Designing a nanobody against a Leeuwenhoekiella helix-turn-helix protein

The target is an HTH cro/C1-type domain-containing protein from Leeuwenhoekiella sp., possibly just one domain of it. Its site spans helices and adjoining loops, mixing hydrophobic and charged side chains. All structures and binding effects here come from computer models, not measurements.

Target: MRLNTDKILREIERLRWSRYRLAQEMDIANQTVYKILVSDVRKENVSYTFKTVEKFAKALSIDPKDLII

Starting nanobody: QVQLQESGGGLVQAGGSLRLSCAASGSVGDIDAMGWYRQAPGKQRELVAHSLSDGDLYYADSVKGRFTISRDNAKNTVYLQMNSLKPEDTAVYYCNAILETREGIAGRYWGQGTQVTVSS

Predicted starting complex, target first:
């Protein structure tokens, strides 16, 4: 299970959101959002749960299936 | 409102060198990451190198020891020094950035690409 960070970045840009706004909507730390958003370029698996995927999906009002690749 | 402009591509013989540059312009605020991807014909786009705002650098295994990424934060510019080039390095090289605009809008941006062709 891999998080589609490109989709997340496209959605927050469409919403005209900052990283800070996304972190507020998810009720998590801004640094946690930063680490997730750059995870693909770090070539690291950032640890996350299905609950994390659901938090992104709820915040962005999209189907959680669209965030898994 | 953010544009990435690449330069420095071209034709070079195997063993040669090229230096790519990419400048971010427009409403650029905080840059989280800047770097380079490449895509050869018939292949998926792959990460080549990235410079992150926390100082971390990342290189694909295929380019380690030959390519060097560097950044000029004052100019919002990233460079890729490519040494010991091989025909396998032939691809379109794309600049990529993850940044927030001065208005605080987060996003991912791509350049239009610059062709690098390495002849044997």
């Amino acid at each position: 299970m891999r998080l589609n960070t490109d989709k997340i970045l496209r959605e927050i840009e469409r919403l005209r959101w900052s990283r800070y706004r996304l972190a507020q909507e998810m009720d998590i730390a801004n640094q946690t959002v930063y680490k997730i958003l750059v995870s693909d370029v770090r070539k690291e698996n950032v640890s996350y749960t299905f609950k994390t995927v659901e938090k992104f999906a709820k915040a962005l009002s999209i189907d959680p299936k669209d965030l898994i690749i | 409102q953010v544009q990435l402009q690449e330069s420095g591509g071209g034709l070079v013989q195997a063993g040669g060198s090229l230096r790519l540059s990419c400048a971010a312009s427009g409403s650029v605020g905080d840059i989280d990451a800047m770097g380079w991807y490449r895509q050869a014909p018939g292949k998926q786009r792959e990460l080549v190198a990235h410079s992150l705002s926390d100082g971390d650098l990342y290189y694909a295994d295929s380019v380690k020891g030959r390519f060097t990424i560097s950044r000029d934060n004052a100019k919002n510019t990233v460079y890729l020094q490519m040494n010991s080039l091989k025909p396998e390095d032939t691809a379109v090289y794309y600049c990529n950035a993850i940044l927030e605009t001065r208005e605080g809008i987060a996003g991912r941006y791509w350049g239009q690409g610059t062709q690098v062709t390495v002849s044997s």

Numbering is sequential along each chain, rather than by an antibody scheme. Target residues are labelled as such; all others are the binder's. Each trial mutates the current lead, initially the starting nanobody, and is compared with it.

Trial 1. In CDR3, Gly104 hydrogen-bonds backbone to backbone with target Ser18, Ile105 rests against target Glu13 and Arg16, and Gly107 grazes target Leu9 and Glu13. True or false: p.Gly104Pro, p.Ile105Phe and p.Gly107Trp strengthen binding. Prediction: False; binding gets much weaker. No reliable complex emerges. Proline may distort the loop, and the rings may crowd it.

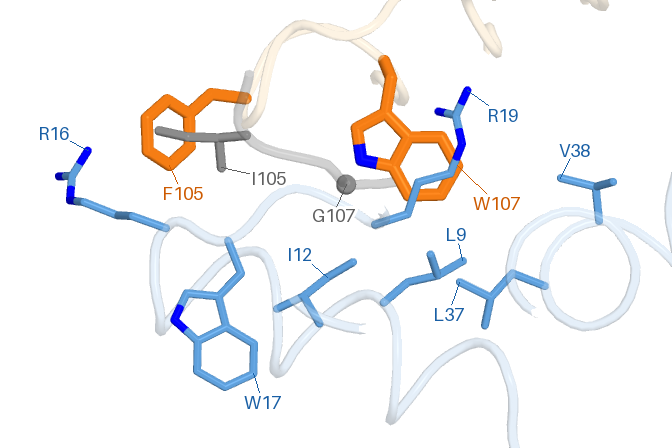
Mutations p.Ile105Phe and p.Gly107Trp near target Leu9, Ile12 and Arg16, with old side chains gray, new ones orange and target residues blue. In every panel, a dashed line is a polar contact in that particular model; the description keeps to bonds found in a majority of the models.

Trial 2. CDR1's Asp32 touches target Tyr34 and salt-bridges target Arg19. In CDR3, Gly104 bonds to target Ser18, while Arg108 pairs with target Asp6 and touches target Leu9. Do p.Asp32Phe, p.Gly104Ser and p.Arg108Asn make a better binder? Prediction: No, a far worse one. Its placement is uncertain, possibly because two salt bridges go at once.

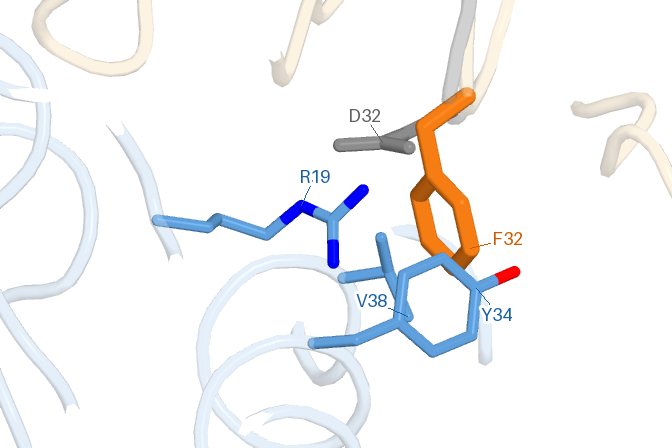
Mutation p.Asp32Phe, overlaid on the earlier pose, near target Arg19 and Tyr34.

Trial 3. CDR2's Ser53 hydrogen-bonds to target Tyr34. CDR3's Ala106 touches target Ile12 and Ser18 and shares a backbone hydrogen bond with target Trp17. What's the effect of p.Ser53Arg and p.Ala106Pro on binding? Prediction: Strongly negative. The model finds no convincing pose. Proline lacks a backbone NH, which may undo the pairing with target Trp17.

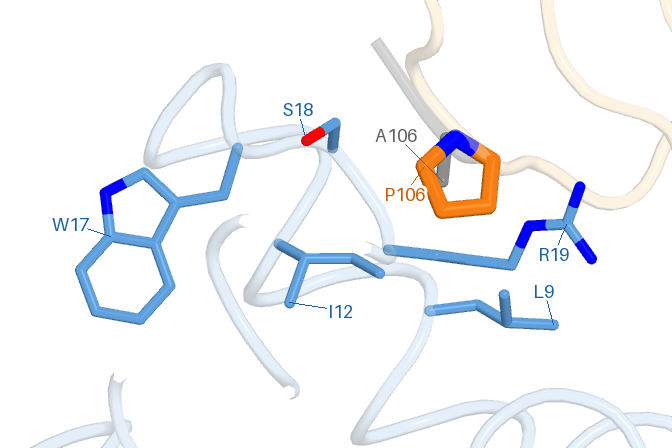
Mutation p.Ala106Pro near target Ile12, Trp17 and Ser18.

Trial 4. In CDR3, Ile98 leans on target Leu9, and Ala106 meets target Ile12, Trp17 and Ser18. True or false: p.Ile98Arg and p.Ala106Phe strengthen binding. Prediction: True, binding improves. Arg98 salt-bridges target Asp40 and hydrogen-bonds to the backbone of target Leu37. Phe106 keeps the backbone bond and covers target Leu9, Ile12 and Glu13. Arg108 takes over from Tyr109 in bonding to target Glu13. The new charge pairs and broader packing probably outweigh the losses, including Glu100's salt bridge to target Arg19. Both mutations carry forward.

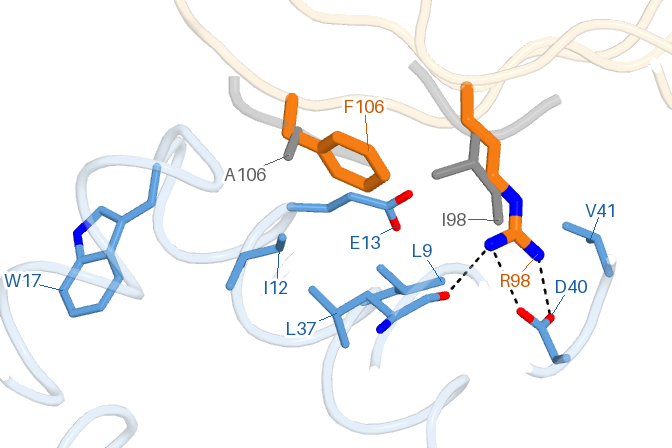
Mutations p.Ala106Phe and p.Ile98Arg near target Leu9, Ile12, Leu37 and Asp40.

Trial 5. CDR2's Tyr58 lies against target Arg42 and Lys43. In CDR3, Glu100 touches target Ser18 and bonds to the backbone of target Arg19, while Gly104 now only brushes target Trp17 and Ser18. Do p.Tyr58Phe, p.Glu100His and p.Gly104Val make a better binder? Prediction: No, it's about the same. The nanobody docks differently: Phe58 and His100 make no lasting contact, and Val104 skims target Ser47, Tyr48 and Thr49. This says little about their fit in the original pose.

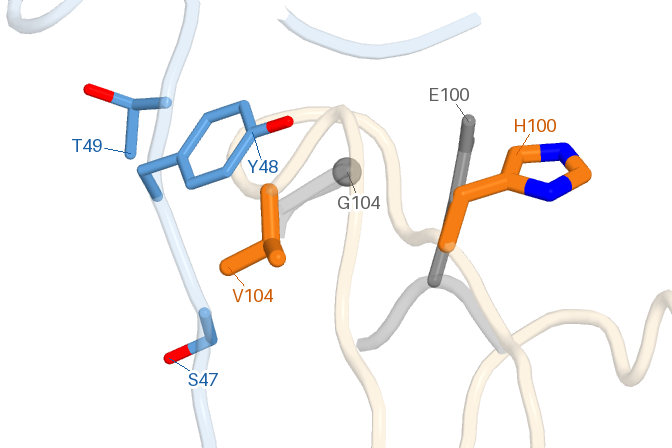
Mutations p.Gly104Val and p.Glu100His near target Ser47, Tyr48 and Thr49, with the old binder overlaid on the new pose.

Trial 6. Ser53 hydrogen-bonds to target Tyr34, and Phe106 covers target Leu9, Ile12 and Glu13. What's the effect of p.Ser53Trp and p.Phe106Tyr on binding? Prediction: Neutral. Trp53 hardly reaches target Tyr34, but Asp54 picks up a hydrogen bond to it. Tyr106 retains the backbone bond and contacts target Leu9, Ser18 and Arg19, suggesting that either ring can serve here.

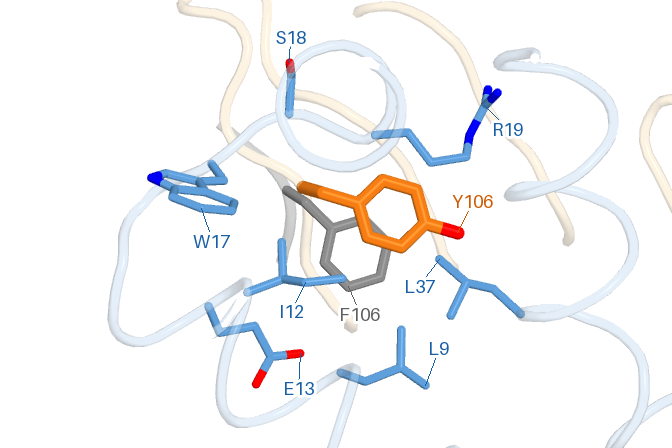
Mutation p.Phe106Tyr near target Leu9, Ser18 and Arg19.

Trial 7. CDR2's Asp54 salt-bridges target Arg42, Gly104 brushes target Trp17 and Ser18, and Phe106 covers target Leu9, Ile12 and Glu13. True or false: p.Asp54Gly, p.Gly104Asp and p.Phe106Arg strengthen binding. Prediction: False; binding gets much weaker. No dependable pose is found. Removing a salt bridge while putting charge on a hydrophobic patch is a plausible cause.

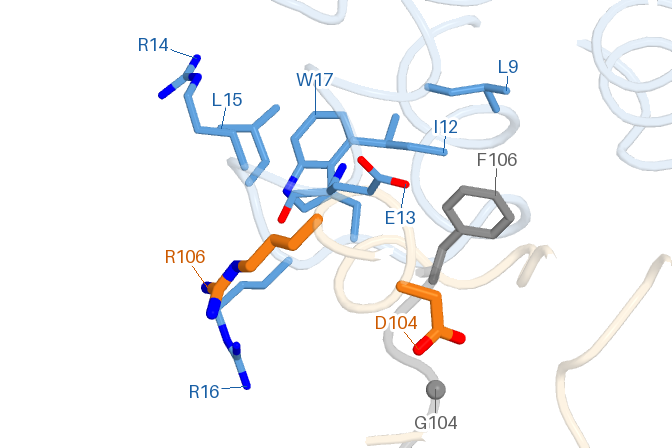
Mutations p.Phe106Arg and p.Gly104Asp, overlaid on the earlier pose, near target Leu9, Ile12 and Trp17.

Trial 8. CDR2's Leu52 touches target Arg42, while CDR1's Ala33 and CDR3's Arg102 make no consistent contact. Do p.Ala33Val, p.Leu52Phe and p.Arg102Leu make a better binder? Prediction: Yes, they do. Val33 reaches target Val38, Phe52 spreads across target Val38, Val41 and Arg42, and Arg98 adds contact with target Val41. Leu102 stays uninvolved. Fuller burial of the two target valines likely helps. All three mutations join the current lead.

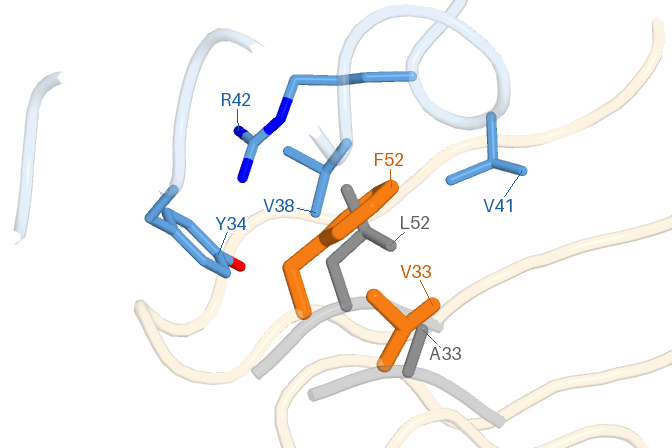
Mutations p.Leu52Phe and p.Ala33Val near target Val38, Val41 and Arg42.

Trial 9. Asp32 salt-bridges target Arg19 and both touches and backbone-bonds target Tyr34. Gly104 again bonds to target Ser18, and Phe106 covers target Leu9, Ile12 and Glu13. What's the effect of p.Asp32Leu, p.Gly104Phe and p.Phe106Leu on binding? Prediction: Negative. Leu32 lies against target Arg19 and Tyr34, and Asp30 inherits the salt bridge. Phe104 loses its backbone bond, while Leu106 keeps its own but packs only against target Ile12. These CDR3 losses may explain the decline.

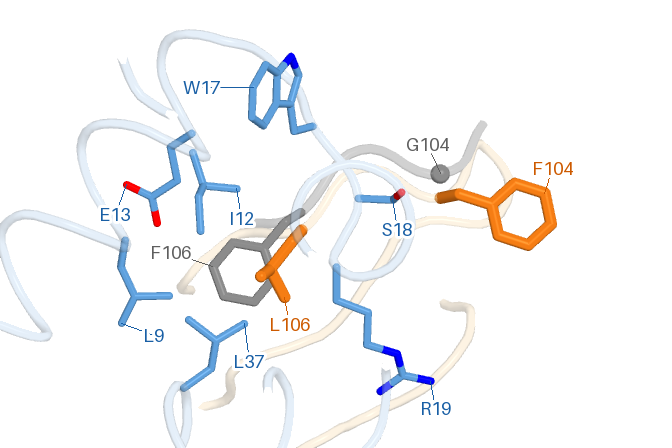
Mutations p.Phe106Leu and p.Gly104Phe near target Ile12, Trp17 and Ser18.

Trial 10. Asp32 engages target Arg19 and Tyr34, and Phe106 covers target Leu9, Ile12 and Glu13. True or false: p.Asp32Leu and p.Phe106Ala strengthen binding. Prediction: False; binding gets much weaker. Leu32 retains contact with both partners, and Asp30 and Glu100 salt-bridge target Arg19. Ala106 keeps its backbone bond but packs only against target Ile12. With the charge pairing replaced, the missing ring is the likelier cause.

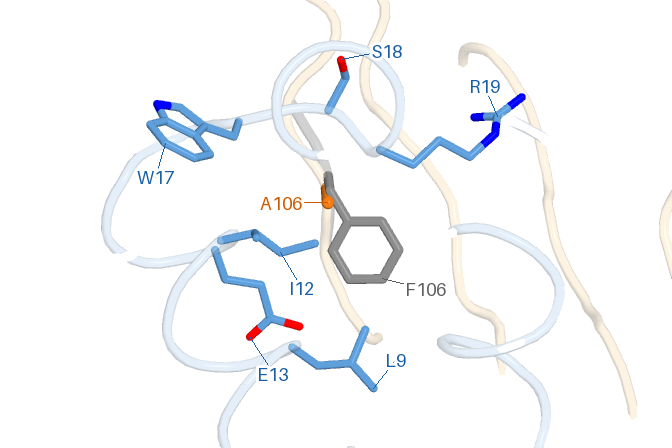
Mutation p.Phe106Ala near target Leu9, Ile12 and Glu13.

Trial 11. Asp32 salt-bridges target Arg19, CDR2's Asp56 pairs with target Arg42 near target Glu44, and Arg108 bridges target Asp6 and Glu13. Do p.Asp32Gly, p.Asp56Glu and p.Arg108Glu make a better binder? Prediction: No, a far worse one. The model cannot place it reliably. Glu108 would face two acidic side chains, so repulsion probably contributes.

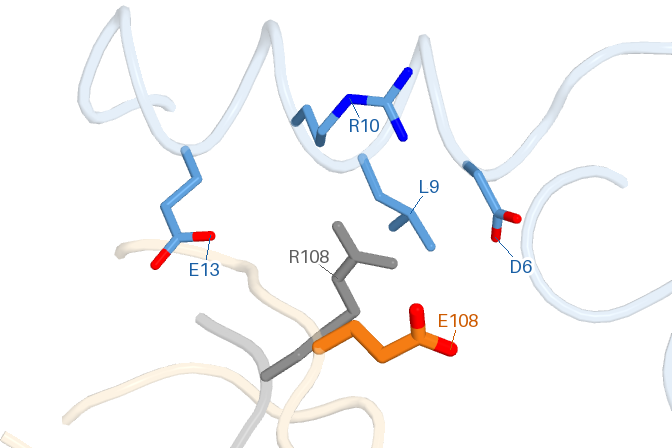
Mutation p.Arg108Glu near target Asp6 and Glu13.

Trial 12. Asp32 engages target Arg19 and Tyr34. In CDR2, His50 touches target Val41 and Ser53 hydrogen-bonds to target Tyr34. What's the effect of p.Asp32Ile, p.His50Ile and p.Ser53Ile on binding? Prediction: Positive. Ile32 and Ile53 both press against target Tyr34, Ile32 also meets target Arg19, and Ile50 has no stable contact. Asp30 takes over the salt bridge, and Asp54 touches and hydrogen-bonds to target Tyr34. Enclosing that ring while preserving polar partners seems to outweigh reduced contact with target Val41. All three mutations carry forward.

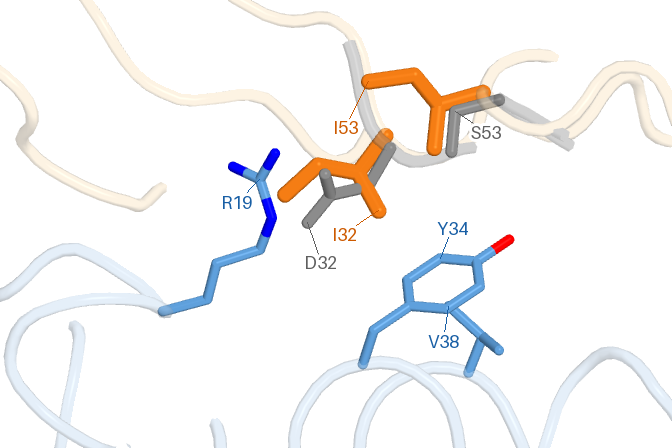
Mutations p.Asp32Ile and p.Ser53Ile near target Arg19 and Tyr34.

Trial 13. CDR1's Asp30 salt-bridges target Arg19, and Ile105 rests against target Arg16. True or false: p.Asp30Thr and p.Ile105Thr strengthen binding. Prediction: False; binding gets much weaker. No trustworthy pose remains. With Asp32 already gone, CDR1 may depend on Asp30 for its charge pairing.

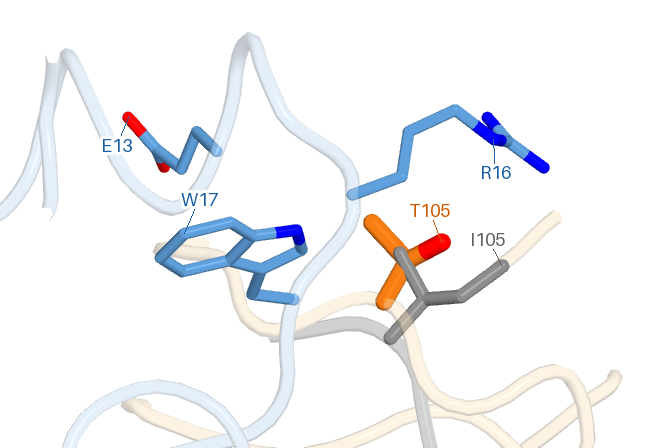
Mutation p.Ile105Thr, overlaid on the earlier pose, near target Arg16.

Trial 14. Asp56 touches and salt-bridges target Arg42, and Ile105 contacts target Arg16. Do p.Asp56Trp and p.Ile105Met make a better binder? Prediction: No, a far worse one. Its docking is unresolved. Exchanging a charge partner for a bulky ring looks more disruptive than the hydrophobic swap, though neither is tested alone.

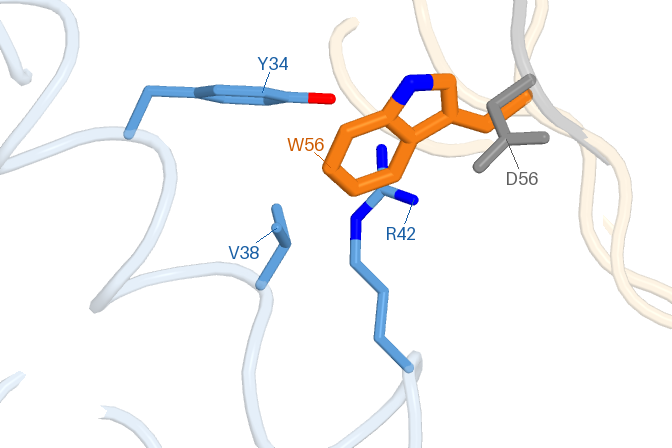
Mutation p.Asp56Trp, overlaid on the earlier pose, near target Val38 and Arg42.

Trial 15. Phe52 spans target Val38, Val41 and Arg42, Ile105 touches target Arg16, and Phe106 covers target Leu9, Ile12 and Glu13. What's the effect of p.Phe52Leu, p.Ile105Thr and p.Phe106Leu on binding? Prediction: Negative. Leu52 packs only against target Arg42, Leu106 only against target Ile12, and Val33 loses target Val38. Leucine apparently covers too little of either patch. Thr105 still touches target Arg16, which points toward p.Asp30Thr as the larger problem in trial 13.

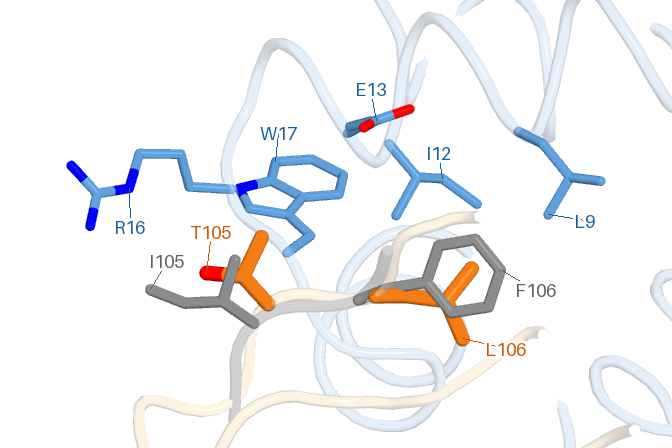
Mutations p.Phe106Leu and p.Ile105Thr near target Leu9, Ile12 and Arg16.

Trial 16. Val33 contacts target Val38 and Val41, Asp54 engages target Tyr34 and Arg42, and Gly104 bonds to target Ser18. True or false: p.Val33Asp, p.Asp54Ser and p.Gly104Phe strengthen binding. Prediction: False; binding gets much weaker. No credible complex forms. Placing charge beside the target valines and removing a salt bridge could both contribute.

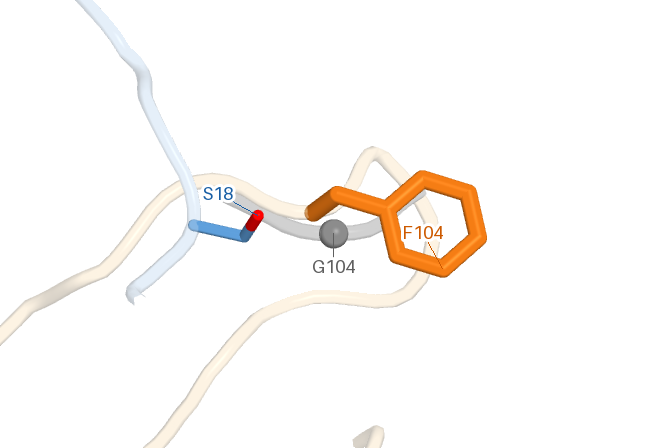
Mutation p.Gly104Phe, overlaid on the earlier pose, near target Ser18.

The best design comes from trial 12 and also carries the mutations of trials 4 and 8. Its interface is modelled with confidence, and it is predicted to bind far better than the starting nanobody.

Final nanobody: QVQLQESGGGLVQAGGSLRLSCAASGSVGDIIVMGWYRQAPGKQRELVAISFIDGDLYYADSVKGRFTISRDNAKNTVYLQMNSLKPEDTAVYYCNARLETLEGIFGRYWGQGTQVTVSS

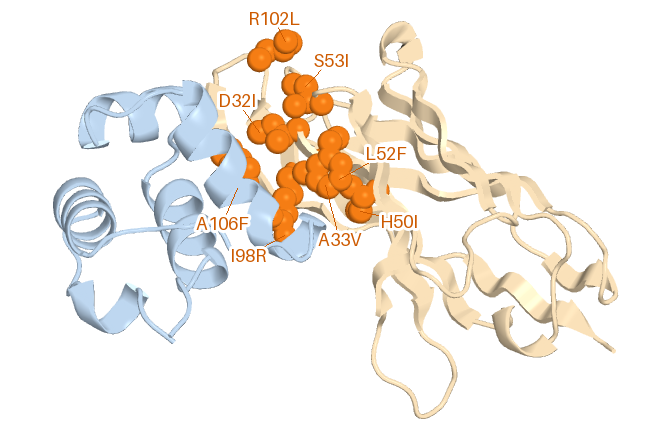
The final complex, with the target pale blue, the binder pale orange and side chains that differ from the start as orange spheres.

For this target, the predictions favor hydrophobic cover in three places: an aromatic ring at binder position 106 over target Leu9 and Ile12, Phe52 and Val33 over target Val38 and Val41, and Ile32 and Ile53 around target Tyr34. Around these, they favor matched charges: Asp30 and Glu100 for target Arg19, Asp54 and Asp56 for target Arg42, Arg98 for target Asp40, and Arg108 for target Asp6 and Glu13. CDR3 also pairs its backbone with target Trp17 and Ser18, through positions 106 and 104, the latter best left as glycine.

The predictions argue against proline in that stretch, smaller side chains at 52 or 106, charge on the hydrophobic patches, and removing a salt bridge that no neighbor can take over. Because every trial combines mutations, these preferences for individual positions remain inferences.